# Tuning a minibinder against a DUF4114 domain-containing protein

The target was a DUF4114 domain-containing protein from Nostocaceae.

Target sequence: QFLGEVIDLRDVEQSVQAEFNVYREASYNNYVGFYQVTDENGGIDTNGDGIADVLTGQAGYIQAAVRGKIAGIDLSVSNQGSASFTGVFQPGAIFAPFMIVNATPDALLDNNSNNDPAVYFPFLGANSDHTDHIRLLASNTFGFEDLANGGDKDFNDLIIKVNLTTAI

Starting minibinder: SNIKFIRPYRYEDEDGDDVDVTLRFRRNLDGTVSVVERDSRGRVTRRTLTEDEFEEFLERKRRQ

This is the structural model for those sequences.
């Protein structure tokens, strides 16, 4: 499918402004952020050399993604309904969404317990249940499923419409 | 604009061999979607779809 769950800005030379419209229907207050990957397979470069250091399915992948998330893109709606957000993607890279179920990045990274929140990615190998949780529903719309093993598979627990523009 | 979305996928051809496909698309100013499919055998398909056609295209590809 051409509809990657990734945003490919490798051919873009200027920062990309993003406008997000986020719609929450689920009882969970899910968090969505974006992080940089090295290619469409989801590897994460943690030391800046352009080579993936952590691959999907390897230990530490969740922590690498969340620690590396794009600052200022913090998408959640505290009540049922919708909200709008803005953000900036740097050019020349590939970015993927991730979802933390009913938790925040700070709660996940400051975790002192064995019951970490679930975190889902558009790469099946990165999801512990090996199930799809993040889809593009339209050319500008991501849909999310927050239940383990796929739930009802309508991907509408959180819906994010993204408008991307370059500053030319 | 060079802003694109990518989704790799794989299907099995009539001979039972896996074929990898990389799809790229972008939204055009007029609201249509330019779509490029490139498979592991070097075949390239280019098309321009309305948003409704693109959503149907998405749904069909997910069923493969």
């Amino acid at each position: 499918q051409f509809l990657g769950e990734v945003i490919d800005l490798r051919d873009v030379e200027q920062s990309v402004q993003a406008e997000f419209n986020v719609y929450r229907e689920a009882s969970y207050n899910n968090y969505v952020g974006f992080y940089q990957v090295t290619d469409e397979n989801g590897g994460i470069d943690t030391n800046g050399d352009g080579i993936a250091d952590v691959l999907t399915g390897q230990a530490g992948y969740i922590q690498a993604a969340v620690r590396g998330k794009i600052a200022g893109i913090d998408l959640s709606v505290s009540n049922q309904g919708s909200a709008s957000f803005t953000g900036v993607f740097q050019p020349g890279a590939i970015f993927a969404p991730f979802m933390i179920v009913n938790a925040t990045p700070d709660a996940l990274l400051d975790n002192n317990s064995n019951n970490d929140p679930a975190v889902y990615f558009p790469f099946l190998g990165a999801n512990s249940d090996h199930t799809d949780h993040i889809r593009l529903l339209a050319s500008n719309t991501f849909g999310f499923e927050d239940l383990a093993n796929g739930g009802d598979k309508d991907f509408n627990d959180l819906i994010i419409k993204v408008n991307l523009t370059t500053a030319i | 604009s060079n802003i694109k979305f990518i989704r790799p996928y794989r299907y099995e051809d009539e001979d039972g061999d896996d074929v990898d496909v990389t799809l790229r698309f972008r939204r055009n100013l007029d609201g249509t979607v330019s779509v490029v499919e490139r498979d592991s055998r070097g075949r390239v398909t280019r098309r321009t779809l309305t948003e409704d056609e693109f959503e149907e295209f998405l749904e069909r590809k997910r069923r493969q």

Every structure and every shift in binding described here was computed, and none was checked by measurement.

## Step 1: L23R

Binder L23, on the second strand, had no steady contact with the target. Under L23R, predicted binding was far worse. The variant could not be placed reliably, and the starting design remained the parent. Lost contacts can't explain this, but the leucine may have supported the binder's own core, where a charge would be costly.

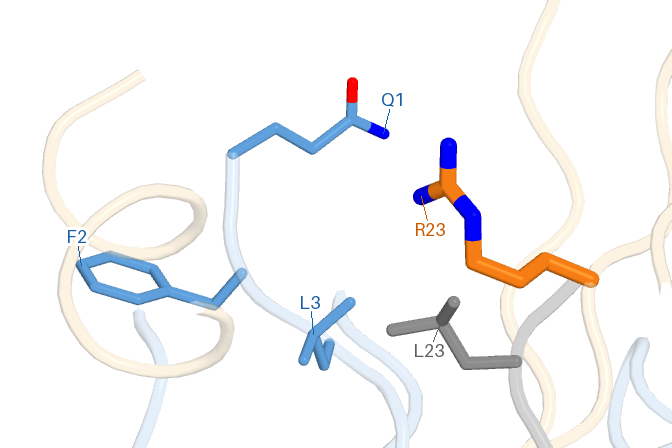
L23R with target Q1, F2 and L3, showing the old side chain in gray, the new one in orange and target residues in blue. Dashes in these pictures mark polar contacts in a single prediction; the text goes by what most predictions agree on, which may be fewer bonds.

## Step 2: L23F and V36F

Neither binder L23 nor V36, on the third strand, touched the target consistently. As far as predicted binding went, this pair was severely detrimental, and it was dropped. No dependable binding mode emerged. Two bulky rings might have overcrowded the small fold, though either swap could have been responsible.

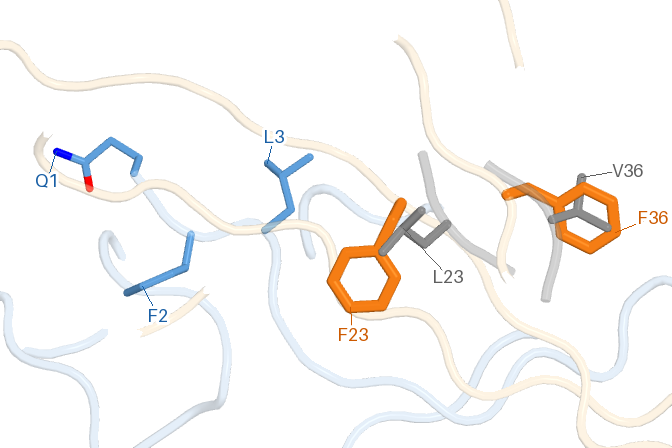
L23F and V36F with target Q1, F2 and L3.

## Step 3: Y9K

Binder Y9, on the first strand, only grazed target F2. Here's what Y9K did in the prediction: it lowered affinity. The complex became uncertain and the parent stayed. So faint a contact explains little, although a charged lysine may be a poor neighbor for a phenylalanine.

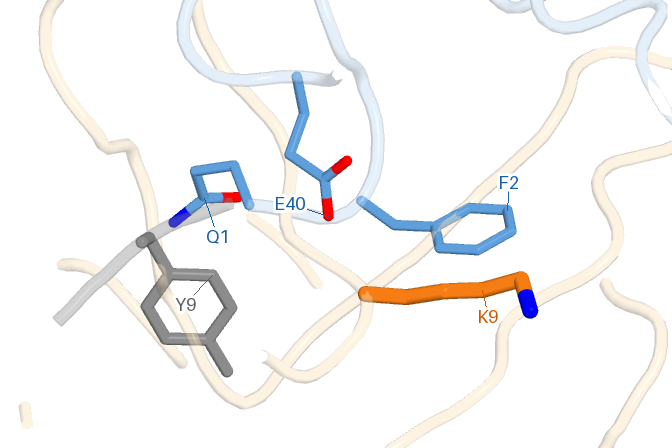
Y9K laid onto the parent's pose, with target Q1, F2 and E40.

## Step 4: F5K

Binder F5, also on the first strand, nestled against target I7, L136, F142 and L164. Under F5K, modelled binding was much worse, with no convincing placement on the target, and the swap was discarded. Those target side chains form a hydrophobic patch, so lysine probably forfeited good packing while bringing a charge that had no partner.

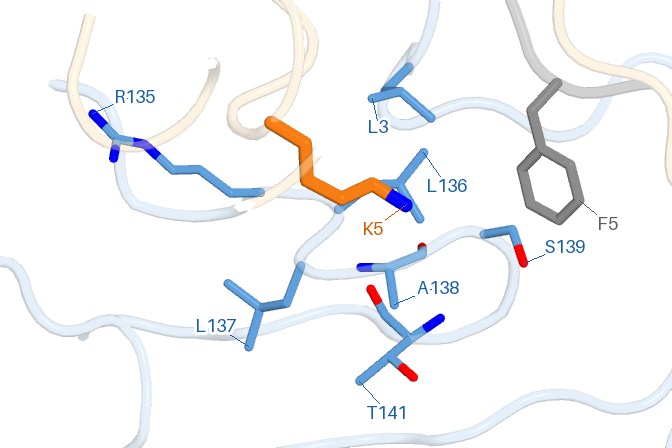
F5K laid onto the parent's pose, with target residues including L136, A138 and S139.

## Step 5: P8F and E55I

Binder P8, in the first strand, brushed target Q1, while E55, on the helix, rested against target A138. For predicted binding, these swaps were beneficial, and the variant became the parent.

Binder F8 packed against target F2, L3, G4 and E40 and formed a backbone hydrogen bond with G4. Proline has no backbone NH to donate, so replacing it plausibly let the two strands pair further. Binder I55 kept the A138 contact with a side chain better matched to a methyl group. Either swap could have supplied the gain.

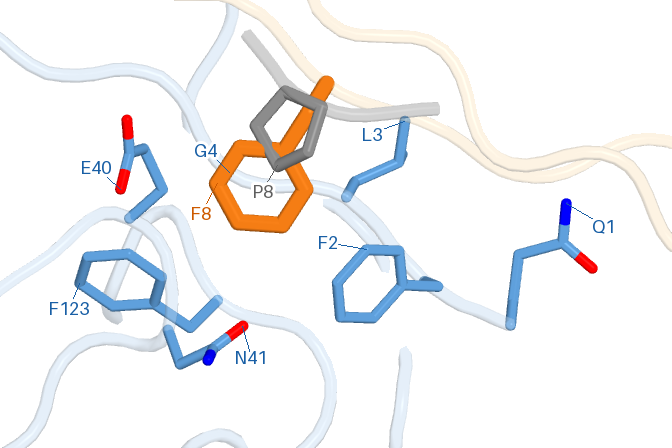
P8F with target residues including F2, L3, G4 and E40.

## Step 6: N2S, F5L and R62I

Binder N2, in the opening loop, hydrogen-bonded to the backbone of target D11, and F5 covered the hydrophobic patch. On the binder's helix, R62 formed a salt bridge with target E5, bonded to the L136 backbone and lay against R135. Together the swaps reduced predicted affinity, and none was kept.

Binder S2 merely skimmed target D11 and V12. Binder L5 held target I7 and L136 but lost F142 and L164, and binder I62 retained only the packing on target R135. Any of these losses might have mattered.

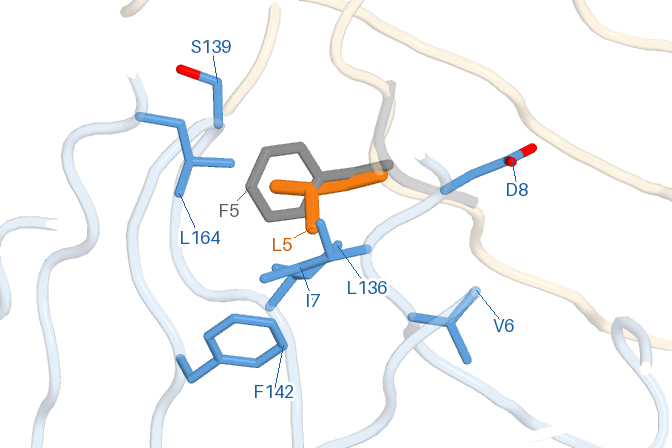
F5L with target residues including I7, L136, F142 and L164.

## Step 7: T22I

Binder T22, on the second strand, made no lasting target contact. Under T22I, computed binding was essentially unaffected, so the parent was retained. The isoleucine found no steady partner either, which probably left it little to contribute.

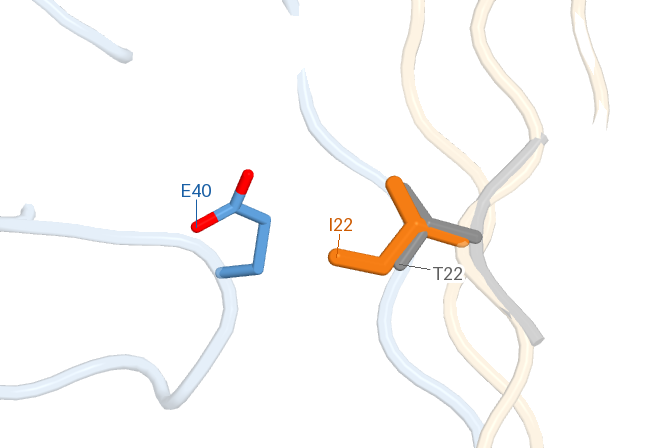
T22I with target E40.

## Step 8: I3V, R7I, Y9M and E53Q

Binder I3, in the opening loop, packed against target L9, V16, L164 and T166. Binder R7 formed a salt bridge with target E5, binder Y9 lightly touched target F2 and L3, and E53 on the binder's helix had no steady partner. As far as modelled binding went, the set was beneficial, and all four swaps entered the parent.

Binder I7 traded the salt bridge for packing against target F2, E5 and L136. Binder M9 settled on target F2, and binder R10 gained contact with target L3. Binder V3 reached only target L9 and L164, while Q53 still had no partner. Better nonpolar coverage around target F2 is a reasonable explanation, but no swap was tested separately.

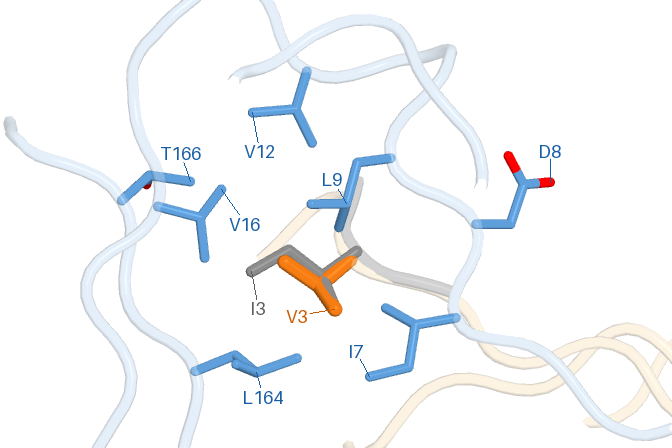
I3V with target residues including L9, V16, L164 and T166.

## Step 9: E12K

Binder E12, further along the first strand, had no stable contact with the target. Here's what E12K did: it raised predicted affinity, and it was carried forward.

The lysine made no stable contact either, although binder R24 regained a salt bridge with target D8. Direct contacts therefore don't account for the gain. Reversing the charge may have suited a target surface bearing acidic residues such as E5, D8 and E40.

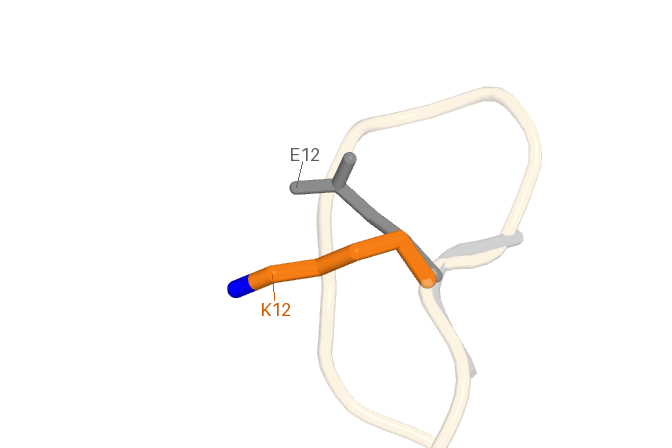
E12K, with no target residue close enough to be drawn.

## Step 10: F8V

Binder F8 now made backbone hydrogen bonds with target L3 and G4 and packed against L3 and E40. Under F8V, expected binding was about the same, and the parent kept its phenylalanine.

Valine preserved those contacts. Elsewhere, binder R24 gained a salt bridge with target E40, and binder V3 lost touch with target V16. The ring seemed dispensable, suggesting that position 8 contributed mainly through its backbone.

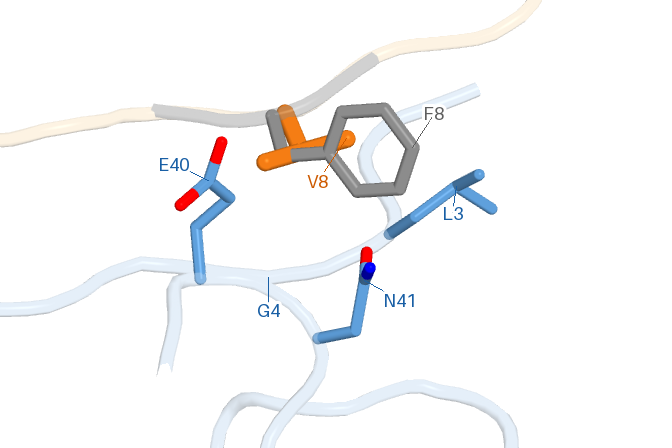
F8V with target L3, G4, E40 and N41.

## Step 11: F25P and K61N

Binder F25, on the second strand, leaned on target L136 and S139, and binder K61, on the helix, lay against target F2. In the prediction, this pair was strongly detrimental to binding, and it was set aside.

Binder P25 had no steady target contact, whereas N61 still reached target F2. New contacts, including binder F5 with target N140, did not compensate. Proline is the likelier culprit, since it removed an aromatic contact and tends to disrupt strands, but it was not tried alone.

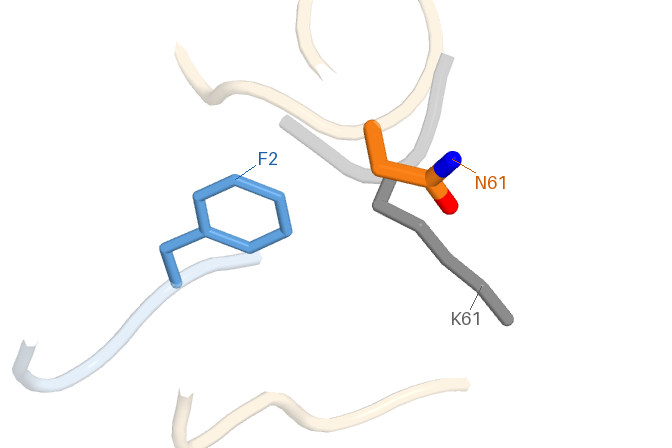
K61N with target F2.

## Step 12: R24G and L58I

Binder R24, on the second strand, paired with target D8 while sitting near the like-charged target R10. Binder L58, on the helix, grazed target F2, L136 and L137. The two swaps lowered computed affinity, so the parent stood.

Glycine gave up the salt bridge, and binder I58 remained a marginal contact. Binder K4 picked up target D8, but binder I6 lost its packing on target V6. The missing arginine, or a strand loosened by glycine, could explain the drop, though L58I cannot be cleared.

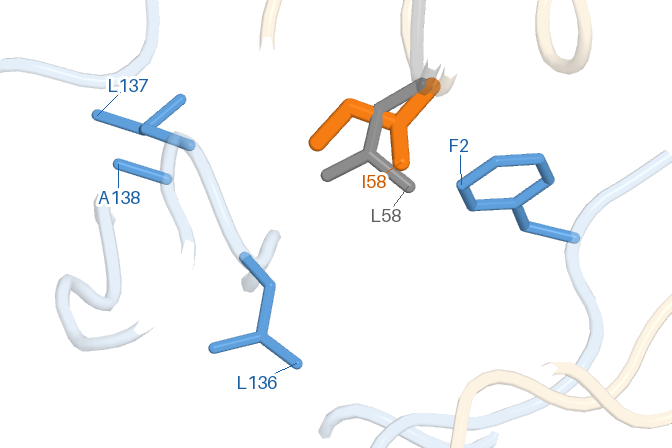
L58I with target F2, L136, L137 and A138.

## Step 13: V3I, F8S and T22I

Binder V3 packed against target L9, V16 and L164. Binder F8 paired with the target's backbone and touched its L3 and E40, while binder T22 just reached target E40. Under these swaps, predicted binding was better, and the variant took over as parent.

The restored binder I3 extended to target T165 and T166. Binder S8 shed the side-chain packing but kept the backbone bonds to target L3 and G4, and binder I22 now rested on target E40. Fuller packing at position 3 may have helped. T22I had been neutral alone, but might have counted for more once position 8 was smaller.

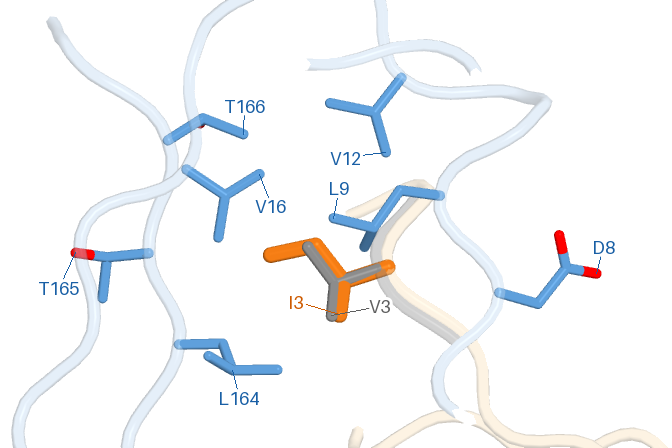
V3I with target residues including L9, V16, L164, T165 and T166.

## Step 14: K4Y, F5L, E51K and F54Y

Binder K4 made a backbone bond with target D8 and a salt bridge with D11, and binder F5 occupied the hydrophobic patch. On the binder's helix, E51 hydrogen-bonded to target S139, and F54 packed against target A138 and S139. For modelled binding, the combination was highly detrimental and was abandoned.

No trustworthy complex was obtained. The swaps altered both the strand and helix sides of the interface, so the blame could not be assigned.

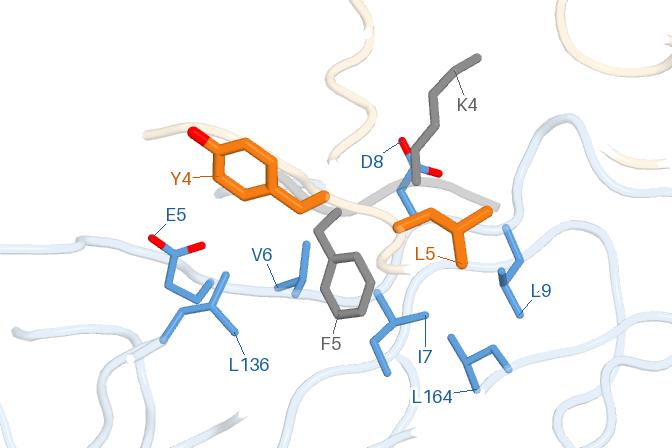
F5L and K4Y with target residues including I7, D8, L136 and L164.

## Step 15: F5I and S8I

Binder F5 contacted target I7, L136, F142 and L164, while binder S8 held target L3 and G4 through its backbone. Here's what the pair did: it cut predicted affinity sharply, leaving the parent in place.

Of that patch, binder I5 reached only target L136. Binder I8 kept the backbone bonds and added packing on target L3 and E40, but binder I22 lost target E40, and binder I7 and R62 lost contacts with target E5. Since position 8 had accepted varied side chains, the shorter reach at position 5 was the more probable cause.

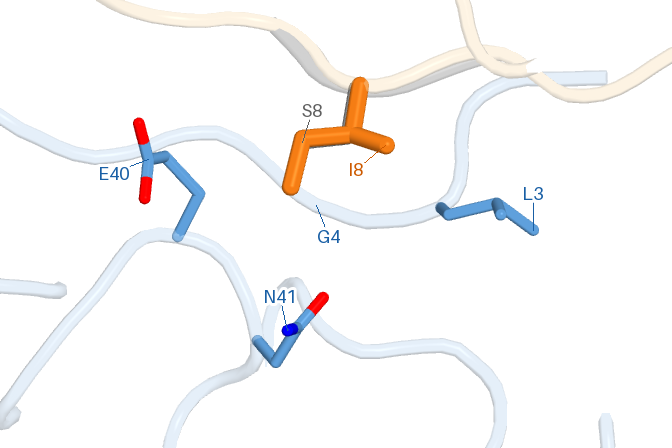
S8I with target L3, G4, E40 and N41.

## Step 16: K4R

Binder K4, on the first strand, bonded to the backbone of target D8 and paired its charge with target D11. Under K4R, predicted binding was effectively unchanged, and lysine stayed. Arginine reproduced both interactions, suggesting that either long, positive side chain would serve.

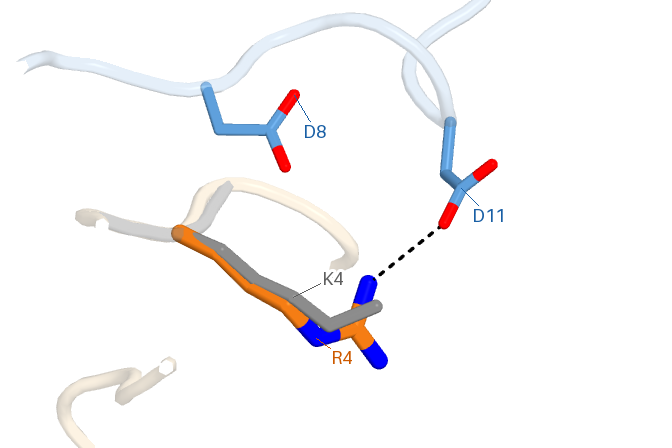
K4R with target D8 and D11.

## Step 17: I6V, I22D, R24K and F25R

Binder I6 made a backbone bond with target V6 and packed against V6 and D8. On the binder's second strand, I22 touched target E40, R24 paired with target D8, and F25 rested on target L136 and S139. As far as expected binding went, these swaps were very detrimental, and none was adopted.

The binder shifted, and its V6 bonded to the backbone of target D8 instead. Binder D22 sat near the like-charged target E40, binder K24 had no steady partner, and binder R25 lay against target N140. The opening loop also lost contacts with target L9 and D11. Charge repulsion and lost packing may together have pushed the strands out of register.

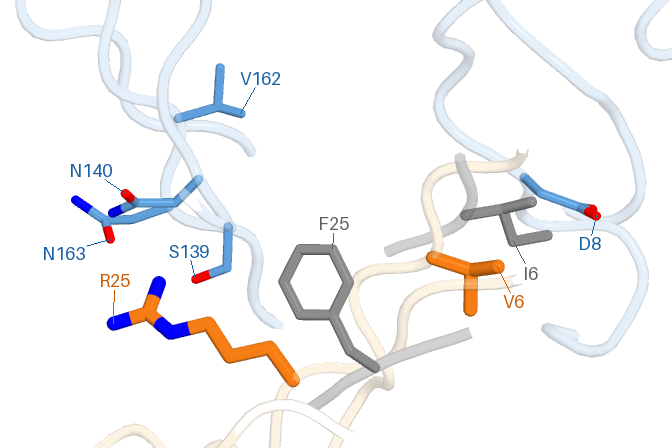
I6V and F25R with target residues including D8, S139 and N140, the old binder laid onto the new pose.

## Step 18: I3L, I7F, F25Y and L58E

Binder I3 packed around target L9, V16 and L164, and binder I7 against target F2, E5 and L136. Binder F25 and L58 also bordered target L136, the latter only loosely. The set brought a steep fall in modelled affinity and was rejected.

The binder's placement became unreliable. Extra bulk, a hydroxyl and a negative charge may have been too much around the nonpolar target L136, but their separate effects are unknown.

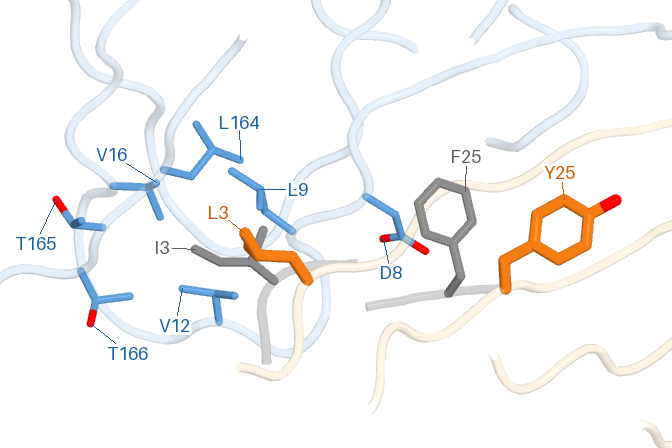
I3L and F25Y with target residues including L9, V16, L164 and T166.

## Step 19: F5R, M9Y, I22V and E51D

Binder F5 sat in the hydrophobic patch, while binder M9, I22 and E51 contacted target F2, E40 and S139, respectively. Under these swaps, computed binding was far worse, and the parent was unchanged.

Binder R5 left the patch and hydrogen-bonded to the backbone of target S139. Binder Y9 moved to target L3, while V22 and D51 kept their predecessors' partners. Binder N2 lost target D11, and binder I7 lost target L136. The charge at position 5 was the leading suspect, echoing F5K.

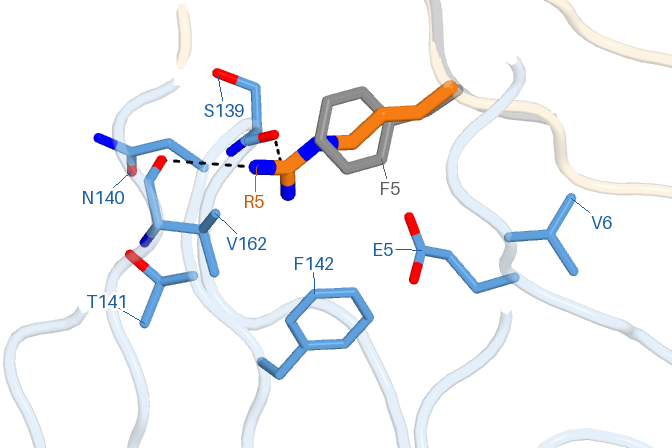
F5R with target residues including S139, N140 and F142.

## The resulting design

The best design came from step 13 and differed from the start by R7I, P8S, Y9M, E12K, T22I, E53Q and E55I. Its predicted binding was far better than the starting design's, with a confidently modelled interface.

Its sequence: SNIKFIISMRYKDEDGDDVDVILRFRRNLDGTVSVVERDSRGRVTRRTLTEDQFIEFLERKRRQ

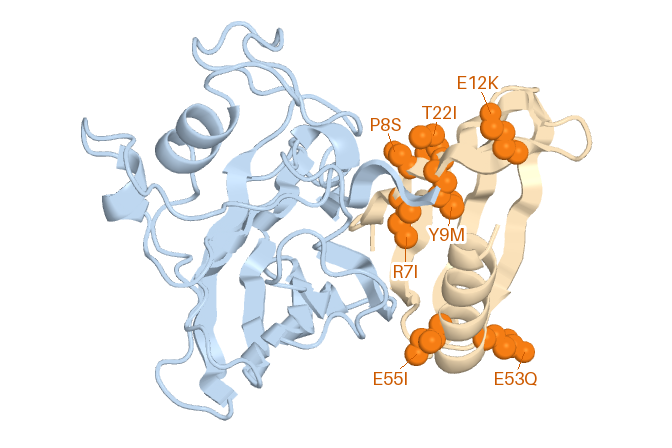
The whole final complex, with the target in pale blue, the binder in pale orange and side chains that differ from the start as orange spheres.

## What this target wants

The predictions favored a binder strand paired along the target's first strand, with binder positions 4, 6, 8 and 10 making backbone bonds to target D8, V6, L3 and G4, and Q1. Position 8 appeared to need a free backbone NH more than a particular side chain.

Binder F5 was the clearest anchor, covering target I7, L136, F142 and L164, and every variant that replaced it was predicted to bind worse. The best model surrounded it with nonpolar packing: binder I3 on target L9, V16 and L164, binder I7 and M9 on target F2, binder F25 on target L136, and binder F54 and I55 on target A138. Most of these were only changed in groups, so their individual weight is less certain.

Around the rim, the models favored lysine or arginine at binder position 4 for target D11, binder R24 for target D8, and binder R62 for target E5 and D132. Binder E51 and R27 supplied hydrogen bonds to target S139, and lysine beat glutamate at binder position 12.

The predictions argued against a charged or smaller residue at binder position 5, lysine at 9 and arginine at 23, even though L23 made no steady target contact. More tentatively, they disfavored proline or glycine in the binder's second strand and an acidic side chain facing target E40.